How does a small protein hold on to a surface that is already comfortable in water? The site in question, on an alpha/beta hydrolase, was made mostly of loops, with acidic side chains, small polar groups and exposed backbone around a few greasy spots. A partner had to displace water from those groups and offer something as good in return. Everything said here about structures and binding came from computational prediction, not from measurement.

The target's sequence: MNPRVFIVHGWGAYPQDDWIPWLKSQLEDKGCEVYNPSMPDTEHPKIETWVQLLTKLVGEINETTYFVGHSIGCQTILRYLESLPSGKKVGGVVLVAPWVHLLPECVPTPEDKKIAHPWLTTPINWEKIKTHTNQITTIFSDNDGCVPLTDADIFQTRLETTPLIEHDKGHFSGSDNITELPSALSAVLNMIH

The starting design, a 63-residue minibinder: MTAIEEIERLAREDRHEELKRYANAVLRRDPSLIERVRELTNSSEYSYRARRTMFRAIRKREQ

Predicted structure:
């Protein structure tokens, strides 16, 4: 029926932040059902609680179910996908500033490092994730203060998809003045067709 | 009240849009304050979002 698009925000963010309201509006204008939940305890994100909420909200999936993540929201989507029963398929995922490493200035305090530690050290089952969709797009910025650009190579190798590298987009956040993201919109729309 | 004290207040009160605008304006006018604002980004007194907002203002001056 109508494509469903789930948008998962980043650490310390809310569904009304960054480019998320803009993307939601654009996708709704194209007939998509868009869900941009407020993830629990955004200042202290936990794998279990973020994946659990996403799982509850998504419910039954099919090949017209799509996901867009920002930063830690990308990890949430990936870990959600690896938890799916064998044989289940989603339509695709768009990962904006995904990471497996974080630069020190993004996690400057001991508390920041403690919060990030499970996200940085819990293995990701890349092969399992690829069994649940063949439409994966990753988007990186060449001057991201949180995500080393070498992580784009890791995602390319692991997910077998060529990353889109944007110029001068920081961490794709509202504080970097990124309130629209046409590349993410195009990626989702291309997957839906 | 000093520029740094106002930044601290906005950060403590989680007034993120005002913090973004004010910190950018302050650091544009007086880049010598960059290291003082950086000290705030290393303090667990402020929310992660507030600290990231201040860090981004610093980064714009260092680009």

This binder met the target mainly through its fourth helix, from Tyr48 to Arg59, with help from Lys20 on the second. Each round changed the best design so far, called the reference, and was judged against it.

## Round 1: positions 44 and 63

The first pair of swaps, S44A/Q63N, was predicted to impair binding. Both were loop residues at the fringe of the interface: the binder's Ser44 had brushed the target's Thr109, and Gln63 had grazed Asn143 and Asp168. The variant could not be placed reliably on the target. Such light contacts did not explain the setback, and neither swap could be blamed separately.

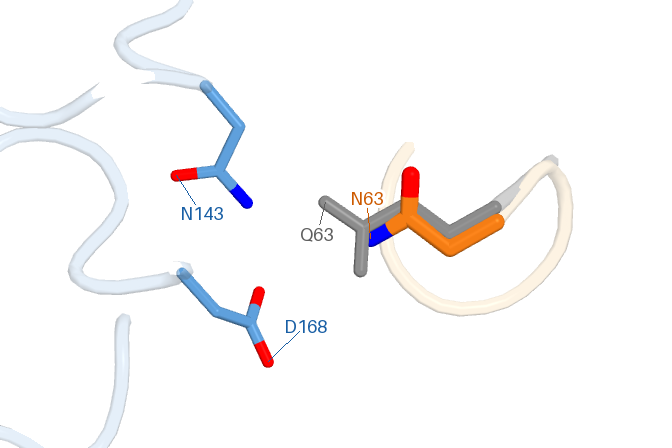
Q63N overlaid on the reference pose near Asn143 and Asp168, with the old side chain gray, the new one orange and target residues blue. The close-ups each come from a single predicted structure, whose polar contacts are dashed; the description keeps to bonds found in a majority of the models.

## Round 2: position 59

With R59H, predicted binding was weaker. The binder's Arg59 had hydrogen-bonded to the backbone of the target's Asn143 and rested against Gly145. Histidine is shorter and usually neutral, so it may have been a poorer fit in this version of the binder, but the model offered no dependable arrangement to inspect.

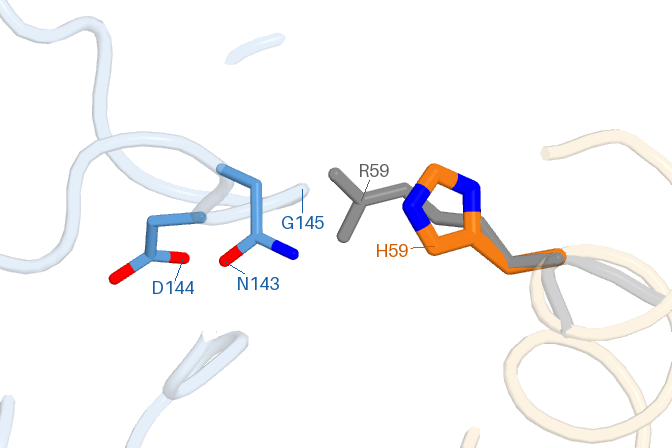
R59H overlaid on the reference pose beside the target's Asn143, Asp144 and Gly145.

## Round 3: position 49

R49P was predicted to destabilize the complex. Arg49 had lain against the target's Gly12, formed a salt bridge with Asp17 and hydrogen-bonded through its own backbone to Glu43. Proline has neither a positive charge nor a backbone NH, and it can distort a helix. Any of these could account for the variant's failure to settle convincingly on the target.

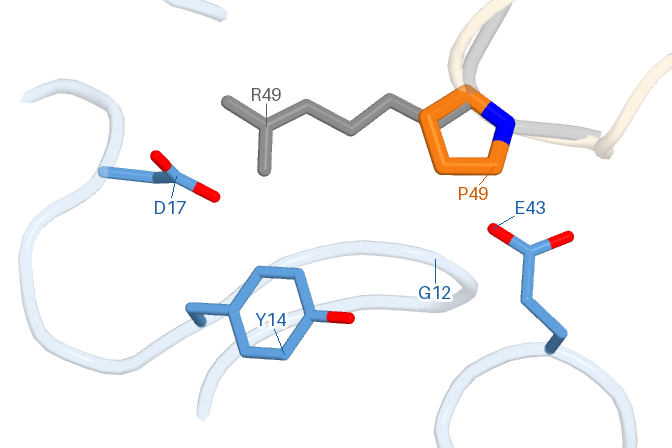
R49P overlaid on the reference pose among the target's Gly12, Tyr14, Asp17 and Glu43.

## Round 4: position 51

The swap R51Q was predicted to be damaging. Arg51 had formed a salt bridge with the target's Asp112, and with glutamine there the binder's placement became uncertain. Glutamine can still donate hydrogen bonds, which suggested that polarity was no substitute for arginine's charge and reach.

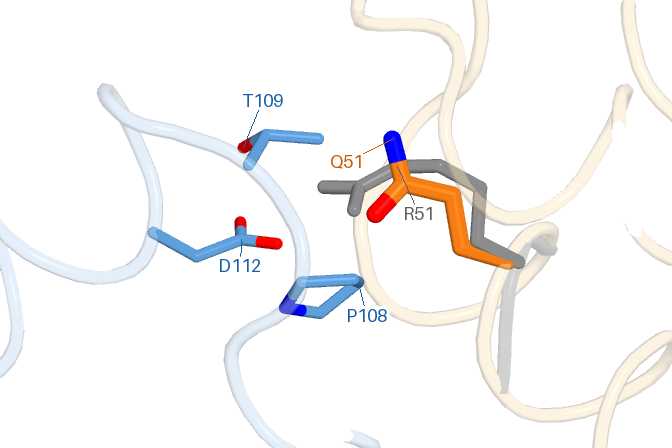
R51Q overlaid on the reference pose near the target's Pro108, Thr109 and Asp112.

## Round 5: position 47

Predicted binding was weaker with S47D. Ser47, in the loop just before the fourth helix, had only skimmed the target's Glu43. Aspartate would have brought a negative charge close to that carboxylate, so repulsion was a plausible cause, although no trustworthy complex emerged to show it.

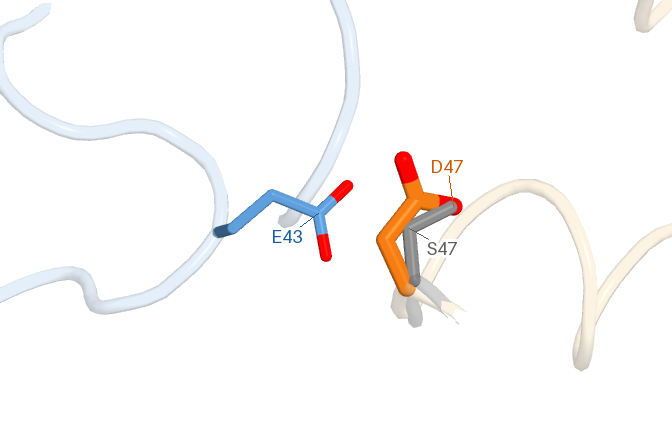
S47D overlaid on the reference pose next to the target's Glu43.

## Round 6: position 52

R52F was predicted to impair binding. Arg52 had packed against the target's Cys106 and hydrogen-bonded to the backbone of Glu105. Phenylalanine offered a rigid, nonpolar ring in place of a flexible, charged chain, and the modelled pose was doubtful. Shape or charge may have mattered as much as the hydrogen bond.

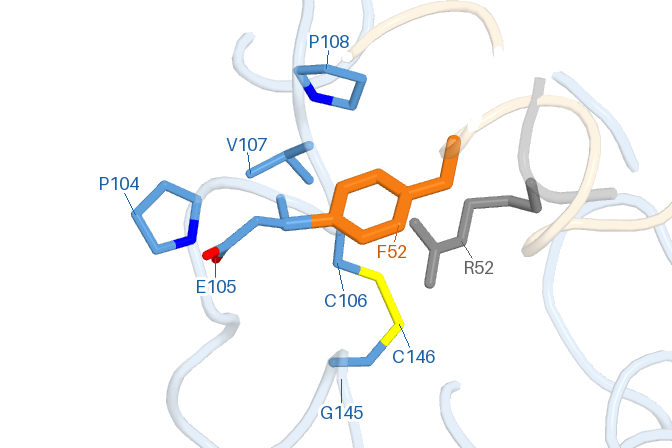
R52F with the target's Pro104 to Pro108, Gly145 and Cys146.

## Round 7: position 48

For Y48N, the prediction was a destabilized complex. Tyr48 had nestled against the target's Trp11, Cys106 and Asp112, while hydrogen-bonding to the Cys106 backbone and, through its own backbone, to Glu43. Tyrosine combines a broad packing surface with a hydroxyl at its far end. Asparagine was probably too small to do the same work, and the variant found no clear seat on the target.

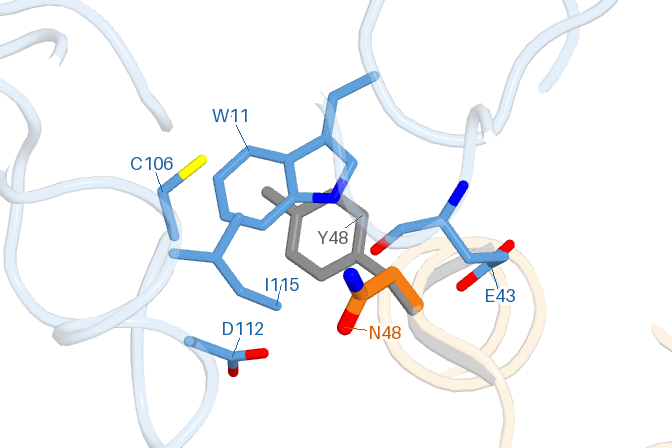
Y48N overlaid on the reference pose among the target's Trp11, Glu43, Cys106, Asp112 and Ile115.

## Round 8: position 56

R56L was predicted to be damaging. Arg56 had reached into a polar target loop, hydrogen-bonding to Ser173, leaning on Ser175 and Asp176, and pairing with the charge of Asp176. Leucine's side chain cannot form hydrogen bonds, so it may have covered polar groups without satisfying them. How this variant would sit remained unresolved, and the starting design was still the reference.

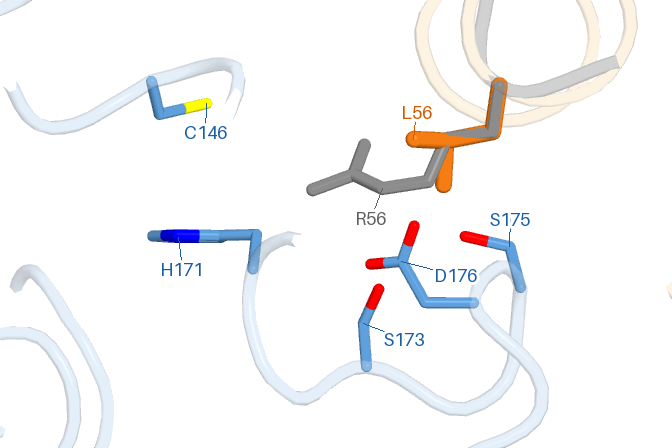
R56L overlaid on the reference pose near the target's His171, Ser173, Ser175 and Asp176.

## Round 9: position 42

With N42A, predicted binding was much stronger. Asn42, on the binder's third helix, had made glancing contact with the target's Pro108 and Thr109, whereas alanine just grazed Thr109. Elsewhere, the binder's Arg52 gave up its hydrogen bond to the Glu105 backbone, which was evidently dispensable.

These contacts did not explain so large a gain. Alanine favors helices more than asparagine does, so it may have steadied the binder, or it may have spared a polar group an awkward spot. The N42A design became the reference.

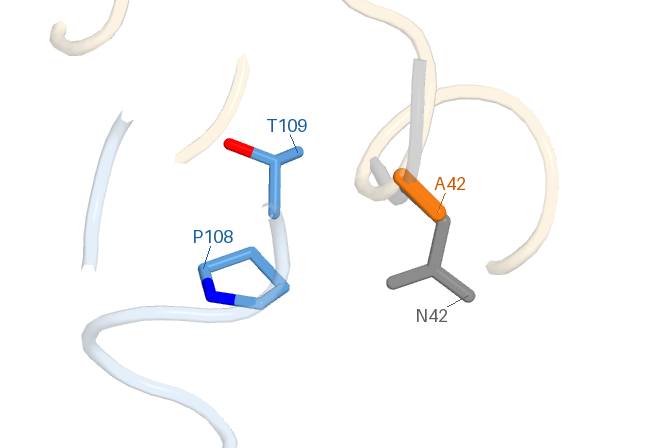
N42A beside the target's Pro108 and Thr109.

## Round 10: positions 41 and 48

T41Y/Y48K was predicted to destabilize the complex severely, and it was dropped. Thr41, on the third helix, had lightly touched the target's Pro108 and Thr109. Tyr48 had still been packing against Trp11 and Asp112, with its hydrogen bonds intact. No credible binding geometry was found for the variant. Lysine may have been a poor stand-in for the ring, even near acidic residues, but the bulky Tyr41 could also have interfered.

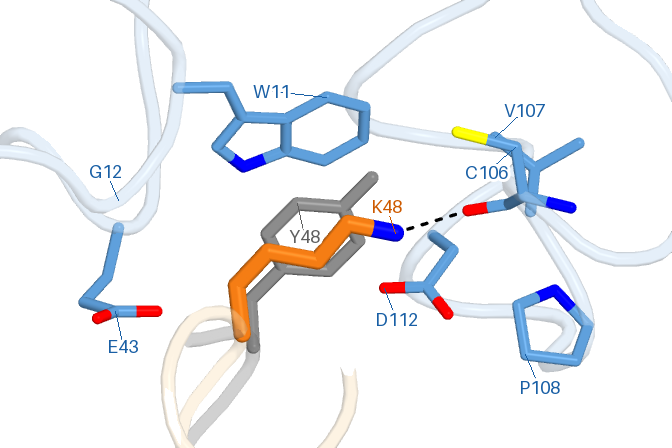
Y48K among the target's Trp11, Gly12, Glu43, Cys106, Pro108 and Asp112.

## Round 11: positions 47 and 48

Predicted binding was far weaker for S47N/Y48I. Asparagine replaced the serine at the edge of the target's Glu43, and isoleucine removed both the ring and the hydroxyl of Tyr48. The model could not dock this variant with any assurance. Losing tyrosine's contacts with Trp11, Cys106 and Asp112 seemed the likelier cause, though the two effects were not separable. The reference stayed as it was.

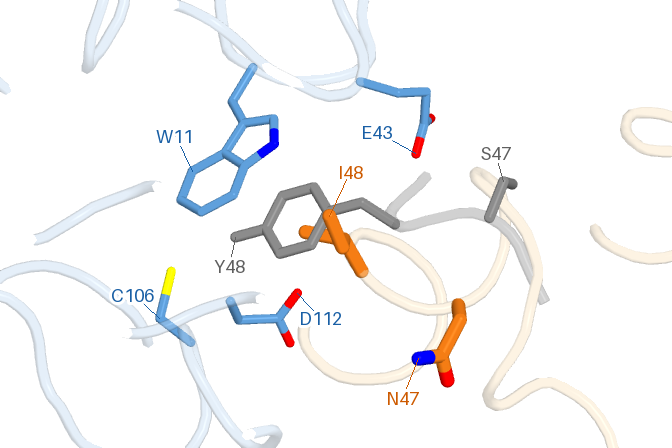
S47N/Y48I overlaid on the reference pose near the target's Trp11, Glu43, Cys106 and Asp112.

## Round 12: position 56

R56N was predicted to be advantageous. In the reference, Arg56 had packed against the target's His171, Ser175 and Asp176, hydrogen-bonded to Ser173 and Ser175, and made a salt bridge with Asp176. Asparagine kept only the packing and hydrogen bonding with Ser175.

A design with fewer contacts had thus come out ahead. Perhaps a short amide satisfied the serine without the cost of immobilizing and dehydrating a long, charged chain. Together with the leucine result, obtained on the starting design, this suggested that position 56 needed hydrogen bonding more than charge. R56N joined N42A in the reference.

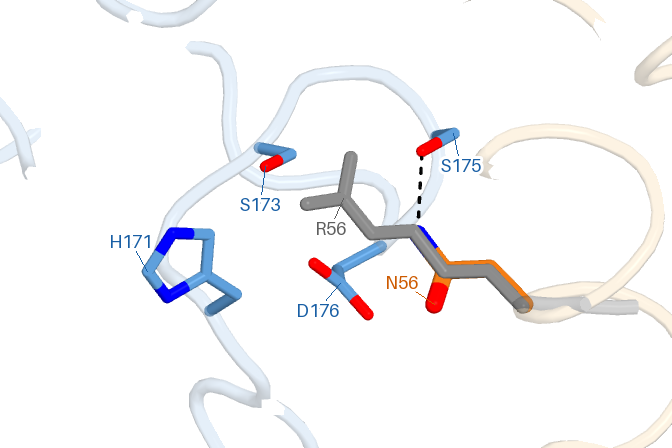
R56N facing the target's His171, Ser173, Ser175 and Asp176.

## Round 13: positions 20 and 59

The pair K20N/R59H was predicted to improve binding. Lys20 had hydrogen-bonded to the target's Asn177 and the Gly174 backbone while resting on Ser175, and Asn20 retained only the Ser175 contact. His59 reproduced arginine's hydrogen bond to the Asn143 backbone and its packing on Gly145. Nearby, the binder's Phe55 gained contact with Gly145, and Gln63 now packed against Asn143 and hydrogen-bonded to it.

A shorter residue at 59 may have let this end of the helix settle closer. Yet R59H alone had weakened predicted binding in round 2, so either its effect depended on the other swaps or K20N supplied the gain. Both were carried into the reference.

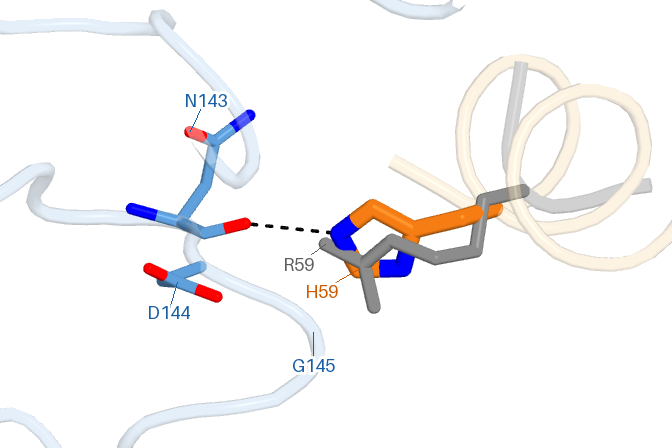
R59H beside the target's Asn143, Asp144 and Gly145.

## Round 14: positions 48 and 55

Y48I/F55Y was predicted to be highly damaging. Ile48 packed against the target's Trp11 and Glu43 and kept its backbone hydrogen bond to Glu43, but lost tyrosine's contact with Asp112 and its bond to the Cys106 backbone. Next door, the binder's Arg49 lost its packing on Gly12 and its backbone bond to Glu43.

There were gains too. Tyr55 preserved phenylalanine's packing on Glu105 and Gly145 and added a hydrogen bond to the Gly145 backbone, while the binder's Arg52 bonded to the Cys106 backbone. The likeliest reading was that these could not offset the disruption around position 48, though F55Y was never tested alone. Neither swap was kept.

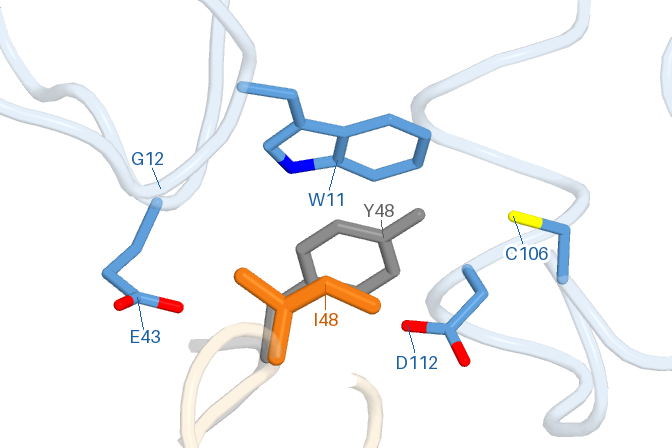
Y48I among the target's Trp11, Gly12, Glu43, Cys106 and Asp112.

## Round 15: position 51

R51L was predicted to impair binding greatly and was discarded. Leucine could not replace Arg51's salt bridge with the target's Asp112, and the complex was left poorly defined. Since neutral replacements, whether polar or greasy, had both fared worse, the charge pair appeared to matter.

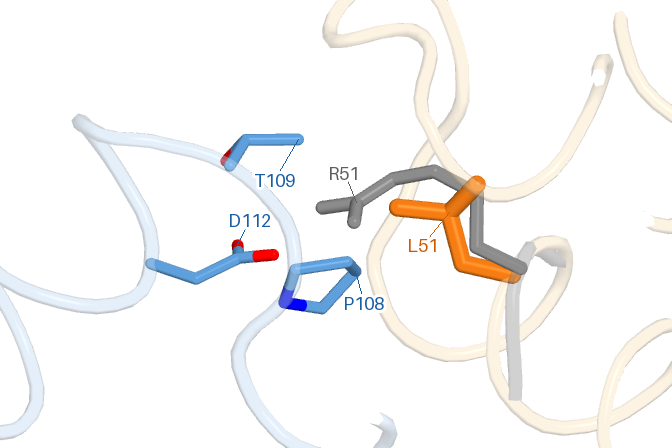
R51L overlaid on the reference pose near the target's Pro108, Thr109 and Asp112.

## What this target asked for

The best design was the reference from round 13, carrying K20N/N42A/R56N/R59H. Its predicted binding was much stronger than that of the start, and its interface was modelled with confidence.

The final sequence: MTAIEEIERLAREDRHEELNRYANAVLRRDPSLIERVRELTASSEYSYRARRTMFNAIHKREQ

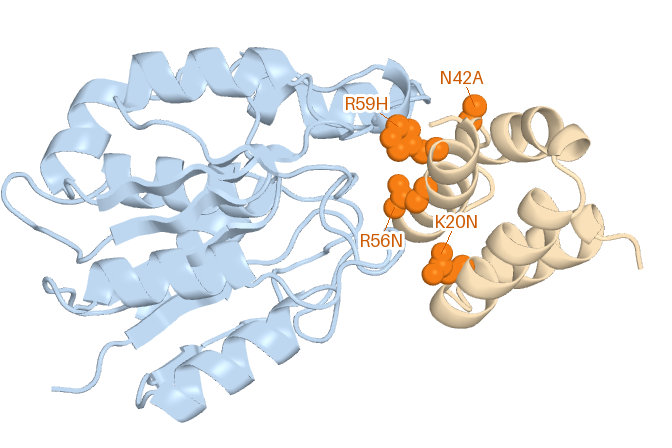
The whole final complex, with the target pale blue, the binder pale orange and side chains that differ from the start as orange spheres.

The predictions favored an anchor at the beginning of the binder's fourth helix. Tyr48 laid its ring against the target's Trp11 and bonded to the Cys106 backbone, and every variant that replaced it fared worse. Around it, Arg49 and Arg51 paired with the target's Asp17 and Asp112. Further along, Arg52 packed on Cys106, and the ring of Phe55 covered Glu105 and Gly145.

Beyond that point, the predictions favored a compact polar side chain at 56, where asparagine bonded to the target's Ser175. The binder's Asn20 and Lys60 also met that serine, while His59 and Gln63 engaged Asn143, although Asn20 and His59 were favored only as a pair. At the rim, a small alanine at 42 brought the largest predicted gain, for reasons that remained unclear.

The changes to avoid, by these predictions, were giving up the tyrosine at 48 or the charge at 51, and placing an acid at 47, proline at 49, phenylalanine at 52 or leucine at 56.